# A nanobody against ribosomal protein uL24

The target is large ribosomal subunit protein uL24 from unclassified Elusimicrobiota: MLRLKKKDMVMVMAGKDKGKKGEIKEMHPETGKVVVMGVNIVSKHKRTTKEKPGGIHKLEAPIHISNVQLICPKCAKPVKIKVIPAPSGDKMRACRKCGEVIL

The starting binder is a 119-residue nanobody (VHH): QVQLVESGGGLVQAGGSLRLSCAASGYTFRILIMGWYRQAPGKERELVAGIVDSVDKTYYADSVKGRFTISRDNAKNTVYLQMNSLKPEDTAVYYCAALPLSNMDNFYWGQGTQVTVSS

This is the structural model for those sequences.
Amino acid sequence: MLRLKKKDMVMVMAGKDKGKKGEIKEMHPETGKVVVMGVNIVSKHKRTTKEKPGGIHKLEAPIHISNVQLICPKCAKPVKIKVIPAPSGDKMRACRKCGEVIL
Amino acid sequence: QVQLVESGGGLVQAGGSLRLSCAASGYTFRILIMGWYRQAPGKERELVAGIVDSVDKTYYADSVKGRFTISRDNAKNTVYLQMNSLKPEDTAVYYCAALPLSNMDNFYWGQGTQVTVSS
């Protein structure tokens, strides 16, 4: 079970973007990577097409999931999570610090 | 350690009502999940109703939907089960269960309270 989901708020914990916060835009479970808004910005040269002018475009490149940590919406800081069972038996994510369930 | 004390069980005629209470005590910071499970003789323990604190979401077994209502008083760490329209098949020992923030690995269980519904 992945501990992170699209739209989770995360903080970058290592590398050049350490300390940056952003929302997860894309999950790439096959490679263990995520795309985080405003994080790991790269420049790509795109060719002019009929519909769009070319030039240098900036976009978020994937980073490894091990380099980010979930920000608990209640604590407002990076936390570790615990997977706990709902009464139905379904799995839920809870902040290990305050117990807030993170959908 | 968290201690759970159930009350409110007893003997009631079919169609009647009972309200169960479960008070959690001990030095715990927060209870994340509280609920009621039941076990009839020769059967496995089954979910009756549960509540998840932070999202205020309730869960019910299909067999009790519309008849039972779970509620919680967060200030008292107490969960209630209002049981209406009771049937003989509701006869069981009812157990309170809780999952505290201080120990998220294991549910704590009460000793149970008997509910007997006569026809």
């Amino acid at each position: 079970m992945l501990r992170l989901k699209k739209k989770d708020m995360v903080m970058v914990m290592a590398g050049k973007d350490k300390g940056k916060k952003g929302e997860i835009k894309e999950m790439h479970p096959e490679t263990g990577k995520v795309v985080v808004m405003g994080v790991n910005i790269v420049s790509k040269h795109k060719r002019t097409t009929k519909e769009k002018p070319g030039g240098i475009h900036k976009l978020e490149a994937p980073i490894h999931i091990s380099n980010v940590q979930l920000i608990c919406p209640k604590c407002a800081k990076p936390v570790k999570i615990k997977v706990i069972p709902a009464p139905s038996g379904d799995k839920m994510r809870a902040c290990r610090k305050c117990g807030e369930v993170i959908l | 350690q968290v201690q759970l004390v159930e009350s409110g069980g007893g003997l009631v005629q079919a169609g009647g009502s009972l309200r169960l209470s479960c008070a959690a005590s001990g030095y715990t910071f927060r209870i994340l999940i509280m609920g009621w499970y039941r076990q009839a003789p020769g059967k496995e323990r089954e979910l009756v109703a549960g509540i998840v604190d932070s999202v205020d979401k309730t869960y019910y077994a299909d067999s009790v939907k519309g008849r039972f209502t779970i509620s919680r008083d967060n200030a008292k760490n107490t969960v209630y089960l209002q049981m209406n329209s009771l049937k003989p098949e509701d006869t069981a020992v009812y157990y309170c269960a809780a999952l505290p923030l201080s120990n998220m690995d294991n549910f704590y269980w009460g000793q149970g309270t008997q509910v007997t519904v006569s026809s």

The site on the target has two main parts. One runs from K82 and I84 along a strand to the loop at P87 and S88, with M92 nearby. The other is the loop from R96 to L103, which offers both side chains and backbone groups. Numbering is sequential along each chain and follows no antibody scheme.

All structures and outcomes here come from computation, and none is measured. Each mutant is built on the running best, initially the starting design, and every swap is in the binder.

## CDR2 and CDR3 beside the target strand

Would the I51N mutant bind the target better or worse than the running best? Neither, as it is predicted to bind about the same. The binder's CDR2 residue 51 only grazes target P87, whether isoleucine or asparagine, so its polarity probably matters little to the interface. Binder F107 comes to rest against target P85, but the swap is not kept.

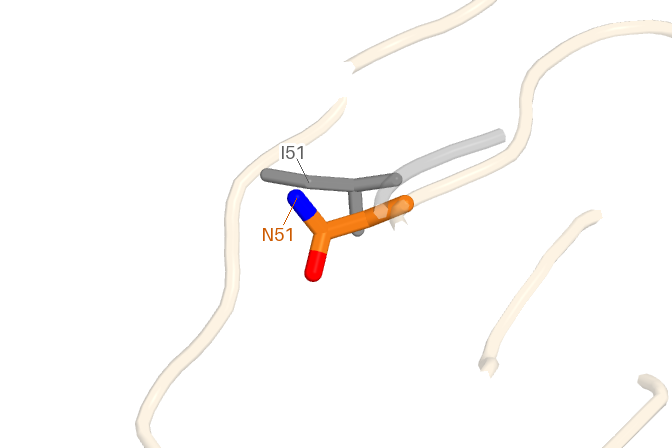
Close-up of I51N, with the old side chain gray and the new one orange; target residues, blue in other close-ups, are too distant to be drawn. These views use one predicted model apiece and draw its polar contacts as dashes; the discussion ignores those that don't recur across predictions.

Does L99E retain, exceed or fall short of the binding of the running best? It falls far short in the prediction. The binder's L99, in CDR3, lies against target I84, and the mutant cannot be placed reliably. Burying a charge against a hydrocarbon side chain is the likely cost.

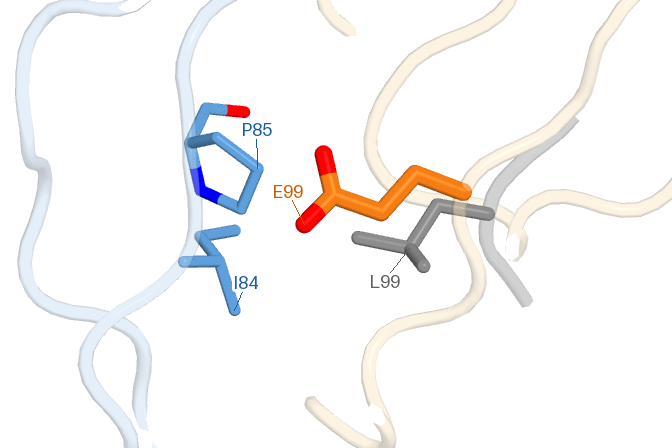
L99E laid onto the earlier design's pose, with target I84 and P85.

## Contacts around the two target loops

What is the expected outcome of R30E/L101D? Binding is likely greatly impaired, and no dependable pose emerges. In the binder's CDR1, R30 forms a salt bridge with target E100 and a hydrogen bond to the target's C98 backbone, despite lying near positive K74. In its CDR3, L101 rests on target K97 and C98. Glutamate could repel E100 and aspartate gives up nonpolar surface, but the effects cannot be separated.

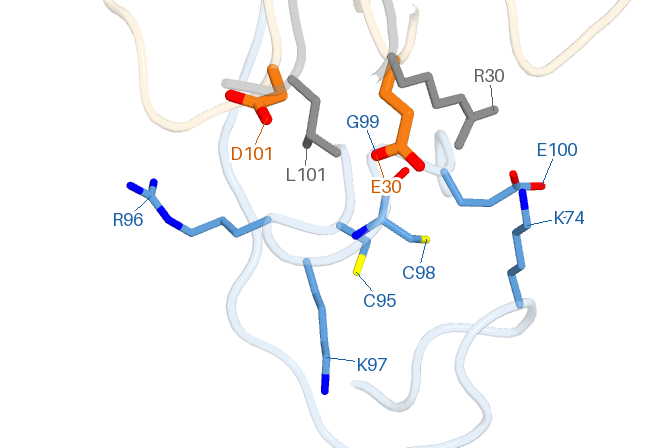
R30E/L101D laid onto the earlier design's pose, with target K74 and C95 through E100.

Does Y59L damage the interface? Yes, binding likely suffers. The binder's Y59, in CDR2, spreads over target A86, P87 and S88, whereas the leucine mutant has no trustworthy placement. A branched side chain may be a poor substitute for a flat ring against proline.

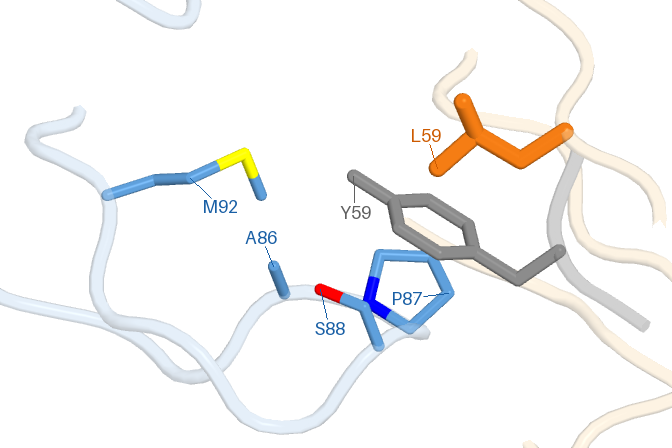
Y59L with target A86, P87, S88 and M92.

Does Y59S/M104I sacrifice binding strength? Yes, a great deal of predicted strength is lost, and the pose becomes uncertain. Serine removes the ring over target P87, while isoleucine replaces a flexible CDR3 methionine that reaches target K82, I84 and R96. Either swap, or both, could be responsible.

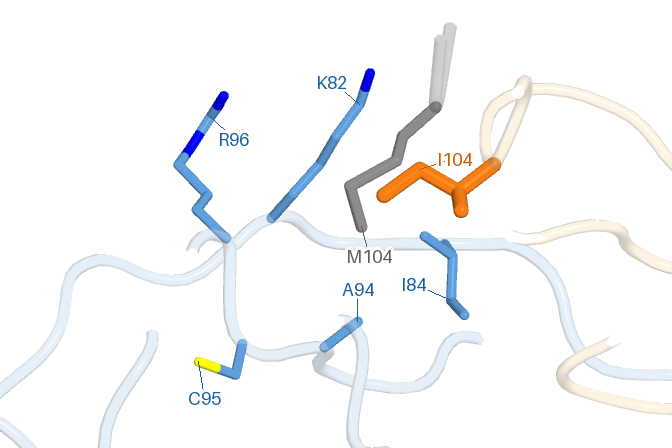
M104I with target K82, I84, A94, C95 and R96.

Does R30N/S54P bind more tightly or more loosely than the running best? Much more loosely, according to the prediction, which finds no reliable pose. Asparagine cannot keep the salt bridge from binder R30 to target E100. The binder's S54, in CDR2, touches E100 and hydrogen-bonds to the target's V101 backbone, while proline lacks the hydroxyl and constrains the loop. Both losses are plausible causes.

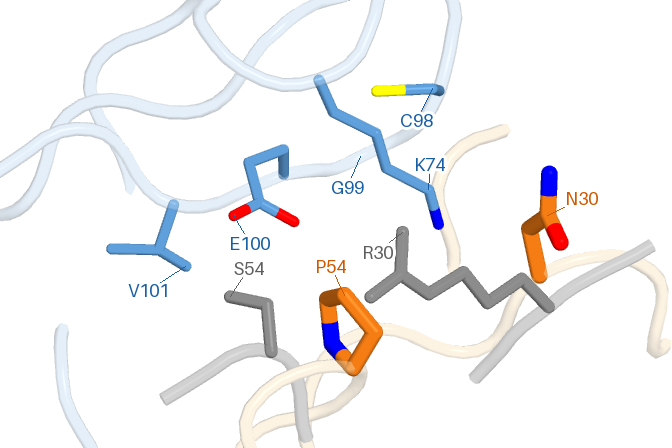
R30N/S54P with target K74 and C98 through V101.

Would the D105P mutant bind better or worse than the running best? It is predicted to bind far worse. The binder's D105, in CDR3, forms a salt bridge with target K82, and the mutant has no convincing docked position. Proline removes the charge and may also distort CDR3, so the bridge need not be the whole explanation.

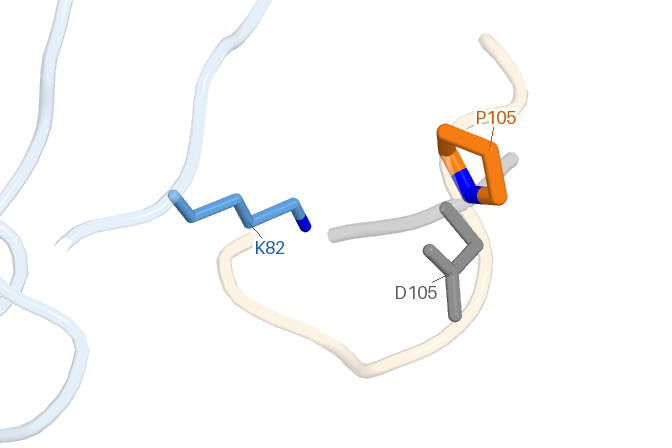
D105P with target K82.

Does L32D/L101P retain, exceed or fall short of the running best's binding? It is computed to fall far short, with its placement unresolved. The binder's L32, in CDR1, covers target G99, and its L101 meets target K97 and C98. A buried charge, a bent CDR3 or both could spoil the fit to this loop.

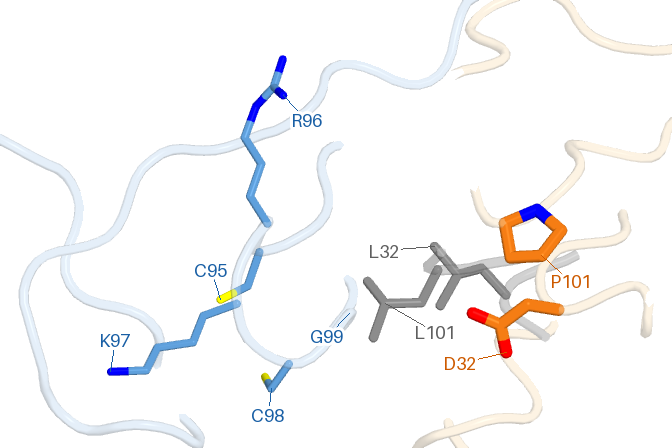
L32D/L101P with target C95 through G99.

## CDR3 along the strand and CDR1 at the loop

What outcome is expected of M104W? Binding is likely comparable, and the running best stands. Like methionine, tryptophan contacts target K82 and I84, but it exchanges R96 for A94 and G99. Binder I33, V52 and L99 gain contacts with target M92, V101 and P85 respectively, while binder L101 leaves target C98. There seems to be room for a large ring, with no net reward.

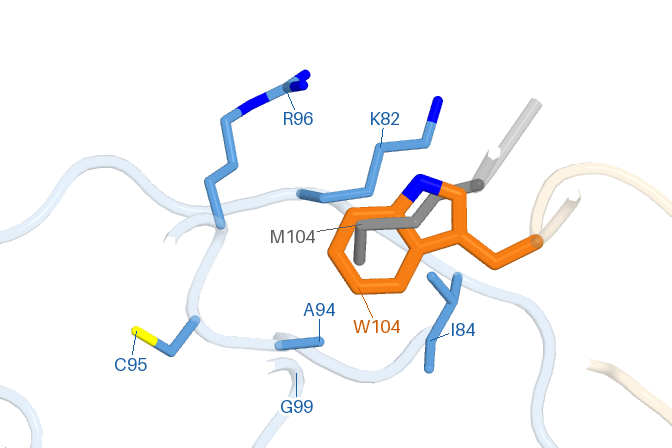
M104W with target K82, I84, A94, R96 and G99.

Does R30K harm the interface? No, binding likely holds, though the running best is unchanged. Lysine keeps the hydrogen bond to the target's C98 backbone and stays near target K74, but loses the salt bridge to E100. Binder F107 also settles on target P85. The bridge appears dispensable, at least with lysine here.

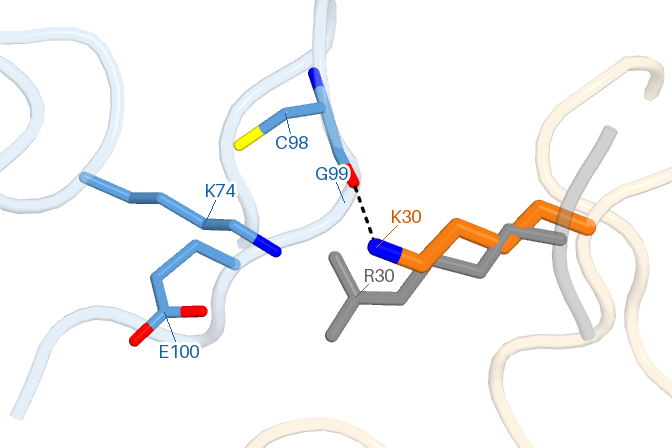
R30K with target K74, C98, G99 and E100.

Does F107Y sacrifice binding strength? No, predicted strength improves, and this mutant becomes the running best. The binder's F107, in CDR3, only brushes target P85, whereas tyrosine lies against it and hydrogen-bonds to its backbone. The added hydroxyl probably anchors the ring by finding a free carbonyl. Meanwhile, binder V52 shifts from target P87 to V101.

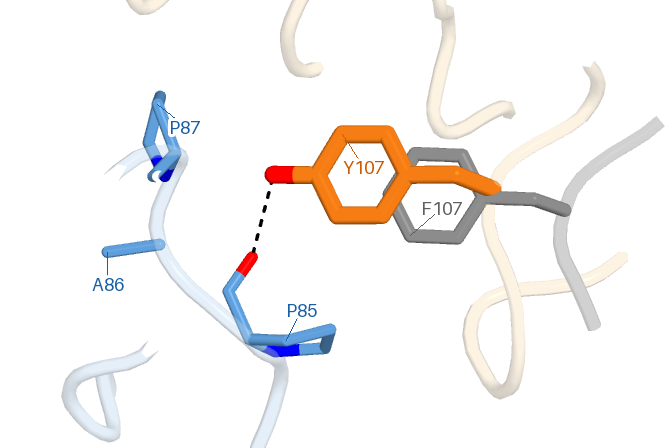
F107Y with target P85, A86 and P87.

## The CDR2 face and neighbouring CDR1

Does V52Y bind more tightly or more loosely than the running best? It is modelled to bind much more loosely. The binder's V52, in CDR2, fits against target M92 and V101, and tyrosine keeps M92 but trades V101 for P87. The binder's framework residue Y37 loses its hydrogen bond to the P87 backbone, and binder V55 leaves target L103. The ring may be too bulky, displacing neighbouring contacts.

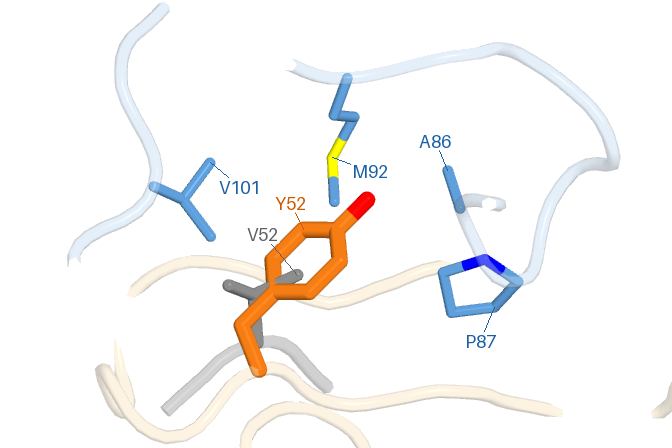
V52Y with target A86, P87, M92 and V101.

Would the Y59M mutant bind better or worse than the running best? Worse, the prediction says. Methionine keeps target P87 but misses A86 and S88, suggesting that a flexible chain cannot cover what the ring does. Further away, binder R30 loses its bridge to target E100, and binder M104 parts from target R96.

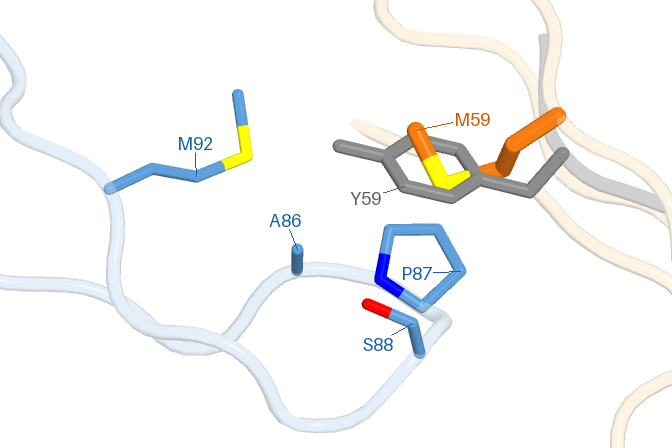
Y59M with target A86, P87, S88 and M92.

Does Y59S alone retain, exceed or fall short of the running best's binding? Its predicted binding falls short. Serine scarcely reaches target P87, and the bridge from binder R30 to target E100 is again lost. Leucine, methionine and serine all trail tyrosine, which points to a need for its broad side chain. The larger drop with Y59S/M104I hints that M104I also costs something, though the backgrounds differ.

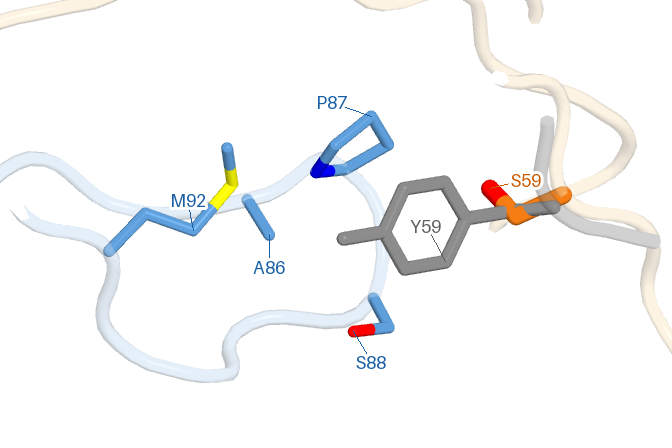
Y59S with target A86, P87, S88 and M92.

What is the expected outcome of R30K/V55P? Binding is likely improved, and both swaps join F107Y in the running best. Lysine again keeps the bond to target C98 and drops the bridge to E100. In CDR2, proline retains valine's contact with target L103 and adds V101, while binder S54 now bonds to the V101 backbone through its own backbone. Proline may set the loop in shape for this pairing. Since R30K alone is neutral on the starting design, V55P is the likelier contributor, although it is not tested alone.

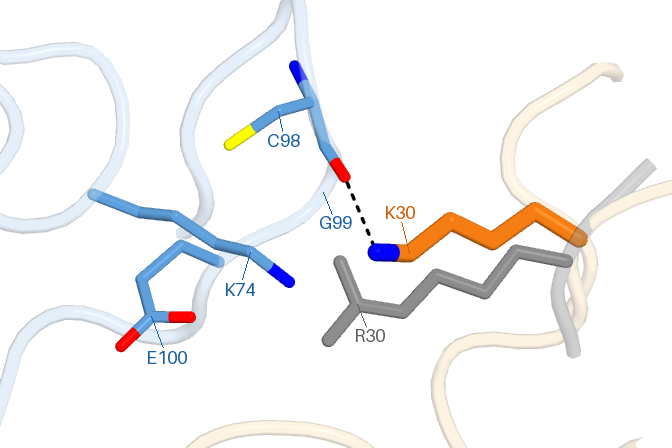
R30K with target K74, C98, G99 and E100.

## Nonpolar side chains of CDR1 and CDR3

Does I33M damage the interface? Yes, binding likely suffers. The binder's I33, in CDR1, sits against target P87. Methionine also reaches target I84 and A86, while binder Y59 loses target S88. The contacts do not clearly explain the decline, but touching more of the target evidently guarantees nothing.

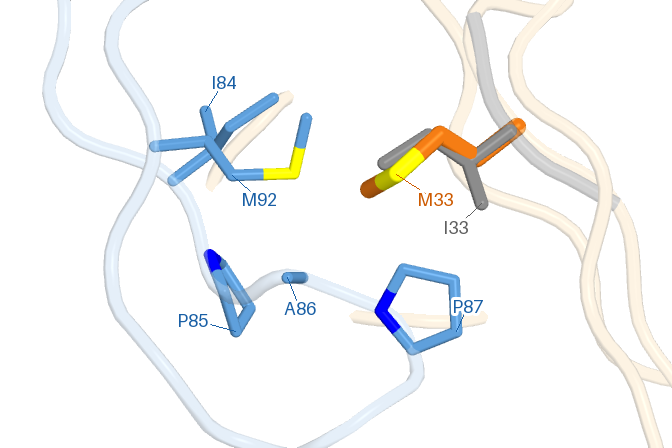
I33M with target I84 through P87 and M92.

Does L99I sacrifice binding strength? Yes, predicted strength drops. Binder residue 99 moves from target I84 to P85, and binder V52 gains target M92. Isoleucine is as nonpolar as leucine but branches nearer the backbone. Together with L99E, this suggests that meeting I84 takes a suitable shape as well as hydrophobicity.

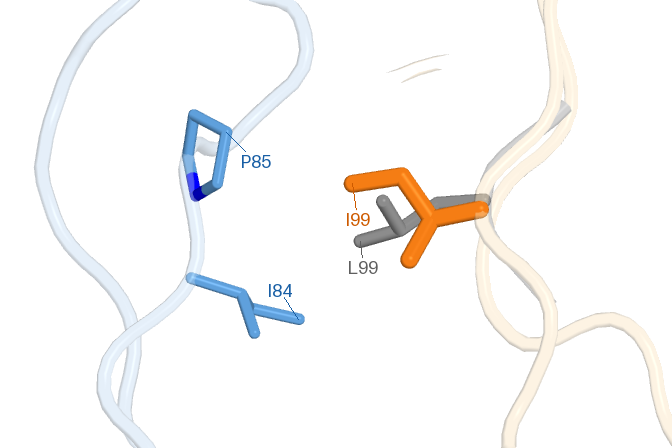
L99I with target I84 and P85.

Does L101Y bind more tightly or more loosely than the running best? It is predicted to bind more tightly, and the swap is kept. By now, binder L101 only skims the target from C95 to G99. Tyrosine lies against target R96, K97 and G99 and hydrogen-bonds to the backbone of R96 and K97, so its reach and polar tip probably suit this loop. Binder F29 gains target C98 and binder L99 gains target P85, while binder M104 releases R96.

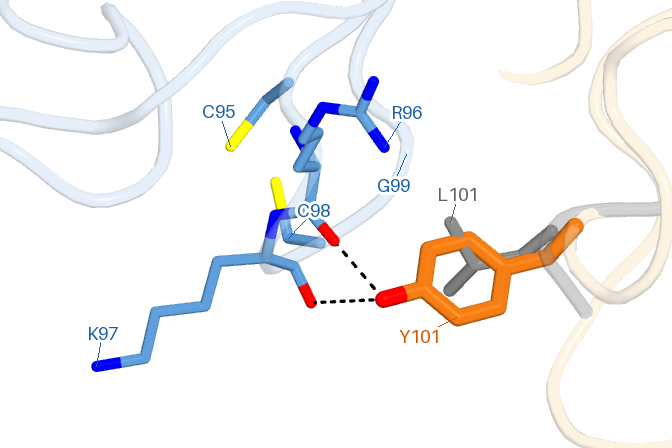
L101Y with target C95 through G99.

## The whole interface

The best design overall carries R30K/V55P/L101Y/F107Y, has a confidently modelled interface and is predicted to bind far better than the start: QVQLVESGGGLVQAGGSLRLSCAASGYTFKILIMGWYRQAPGKERELVAGIVDSPDKTYYADSVKGRFTISRDNAKNTVYLQMNSLKPEDTAVYYCAALPYSNMDNYYWGQGTQVTVSS

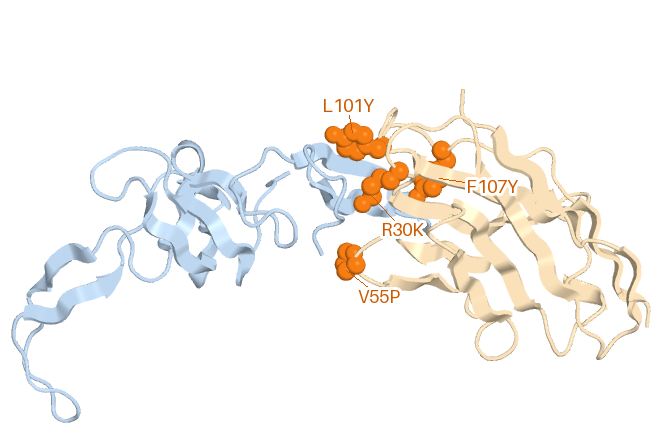
The final complex, with the target pale blue, the binder pale orange and side chains that differ from the start as orange spheres.

The predictions favor a binder that combines nonpolar packing with hydrogen bonds to the target's backbone. Tyrosines at binder positions 101 and 107 do both, at target R96 and K97 and at P85 respectively. Binder S54 pairs with the backbone of target V101, apparently helped by proline at 55.

Around target P87, they favor keeping the binder's Y59 and I33, supported by framework Y37 and L47, with a compact valine at 52. Target I84 is best met by leucine at binder position 99 and methionine or tryptophan at 104, and target K82 by aspartate at 105. Binder position 30 accepts arginine or lysine, either of which reaches the target's C98 backbone.

In the binder, the predictions disfavor a charge or early branching at 99, a bulky ring at 52, methionine at 33, loss of the ring at 59 and proline at 105. Acidic residues at 30, 32 and 101, asparagine at 30, prolines at 54 and 101 and isoleucine at 104 also look risky, though that evidence comes only from paired swaps.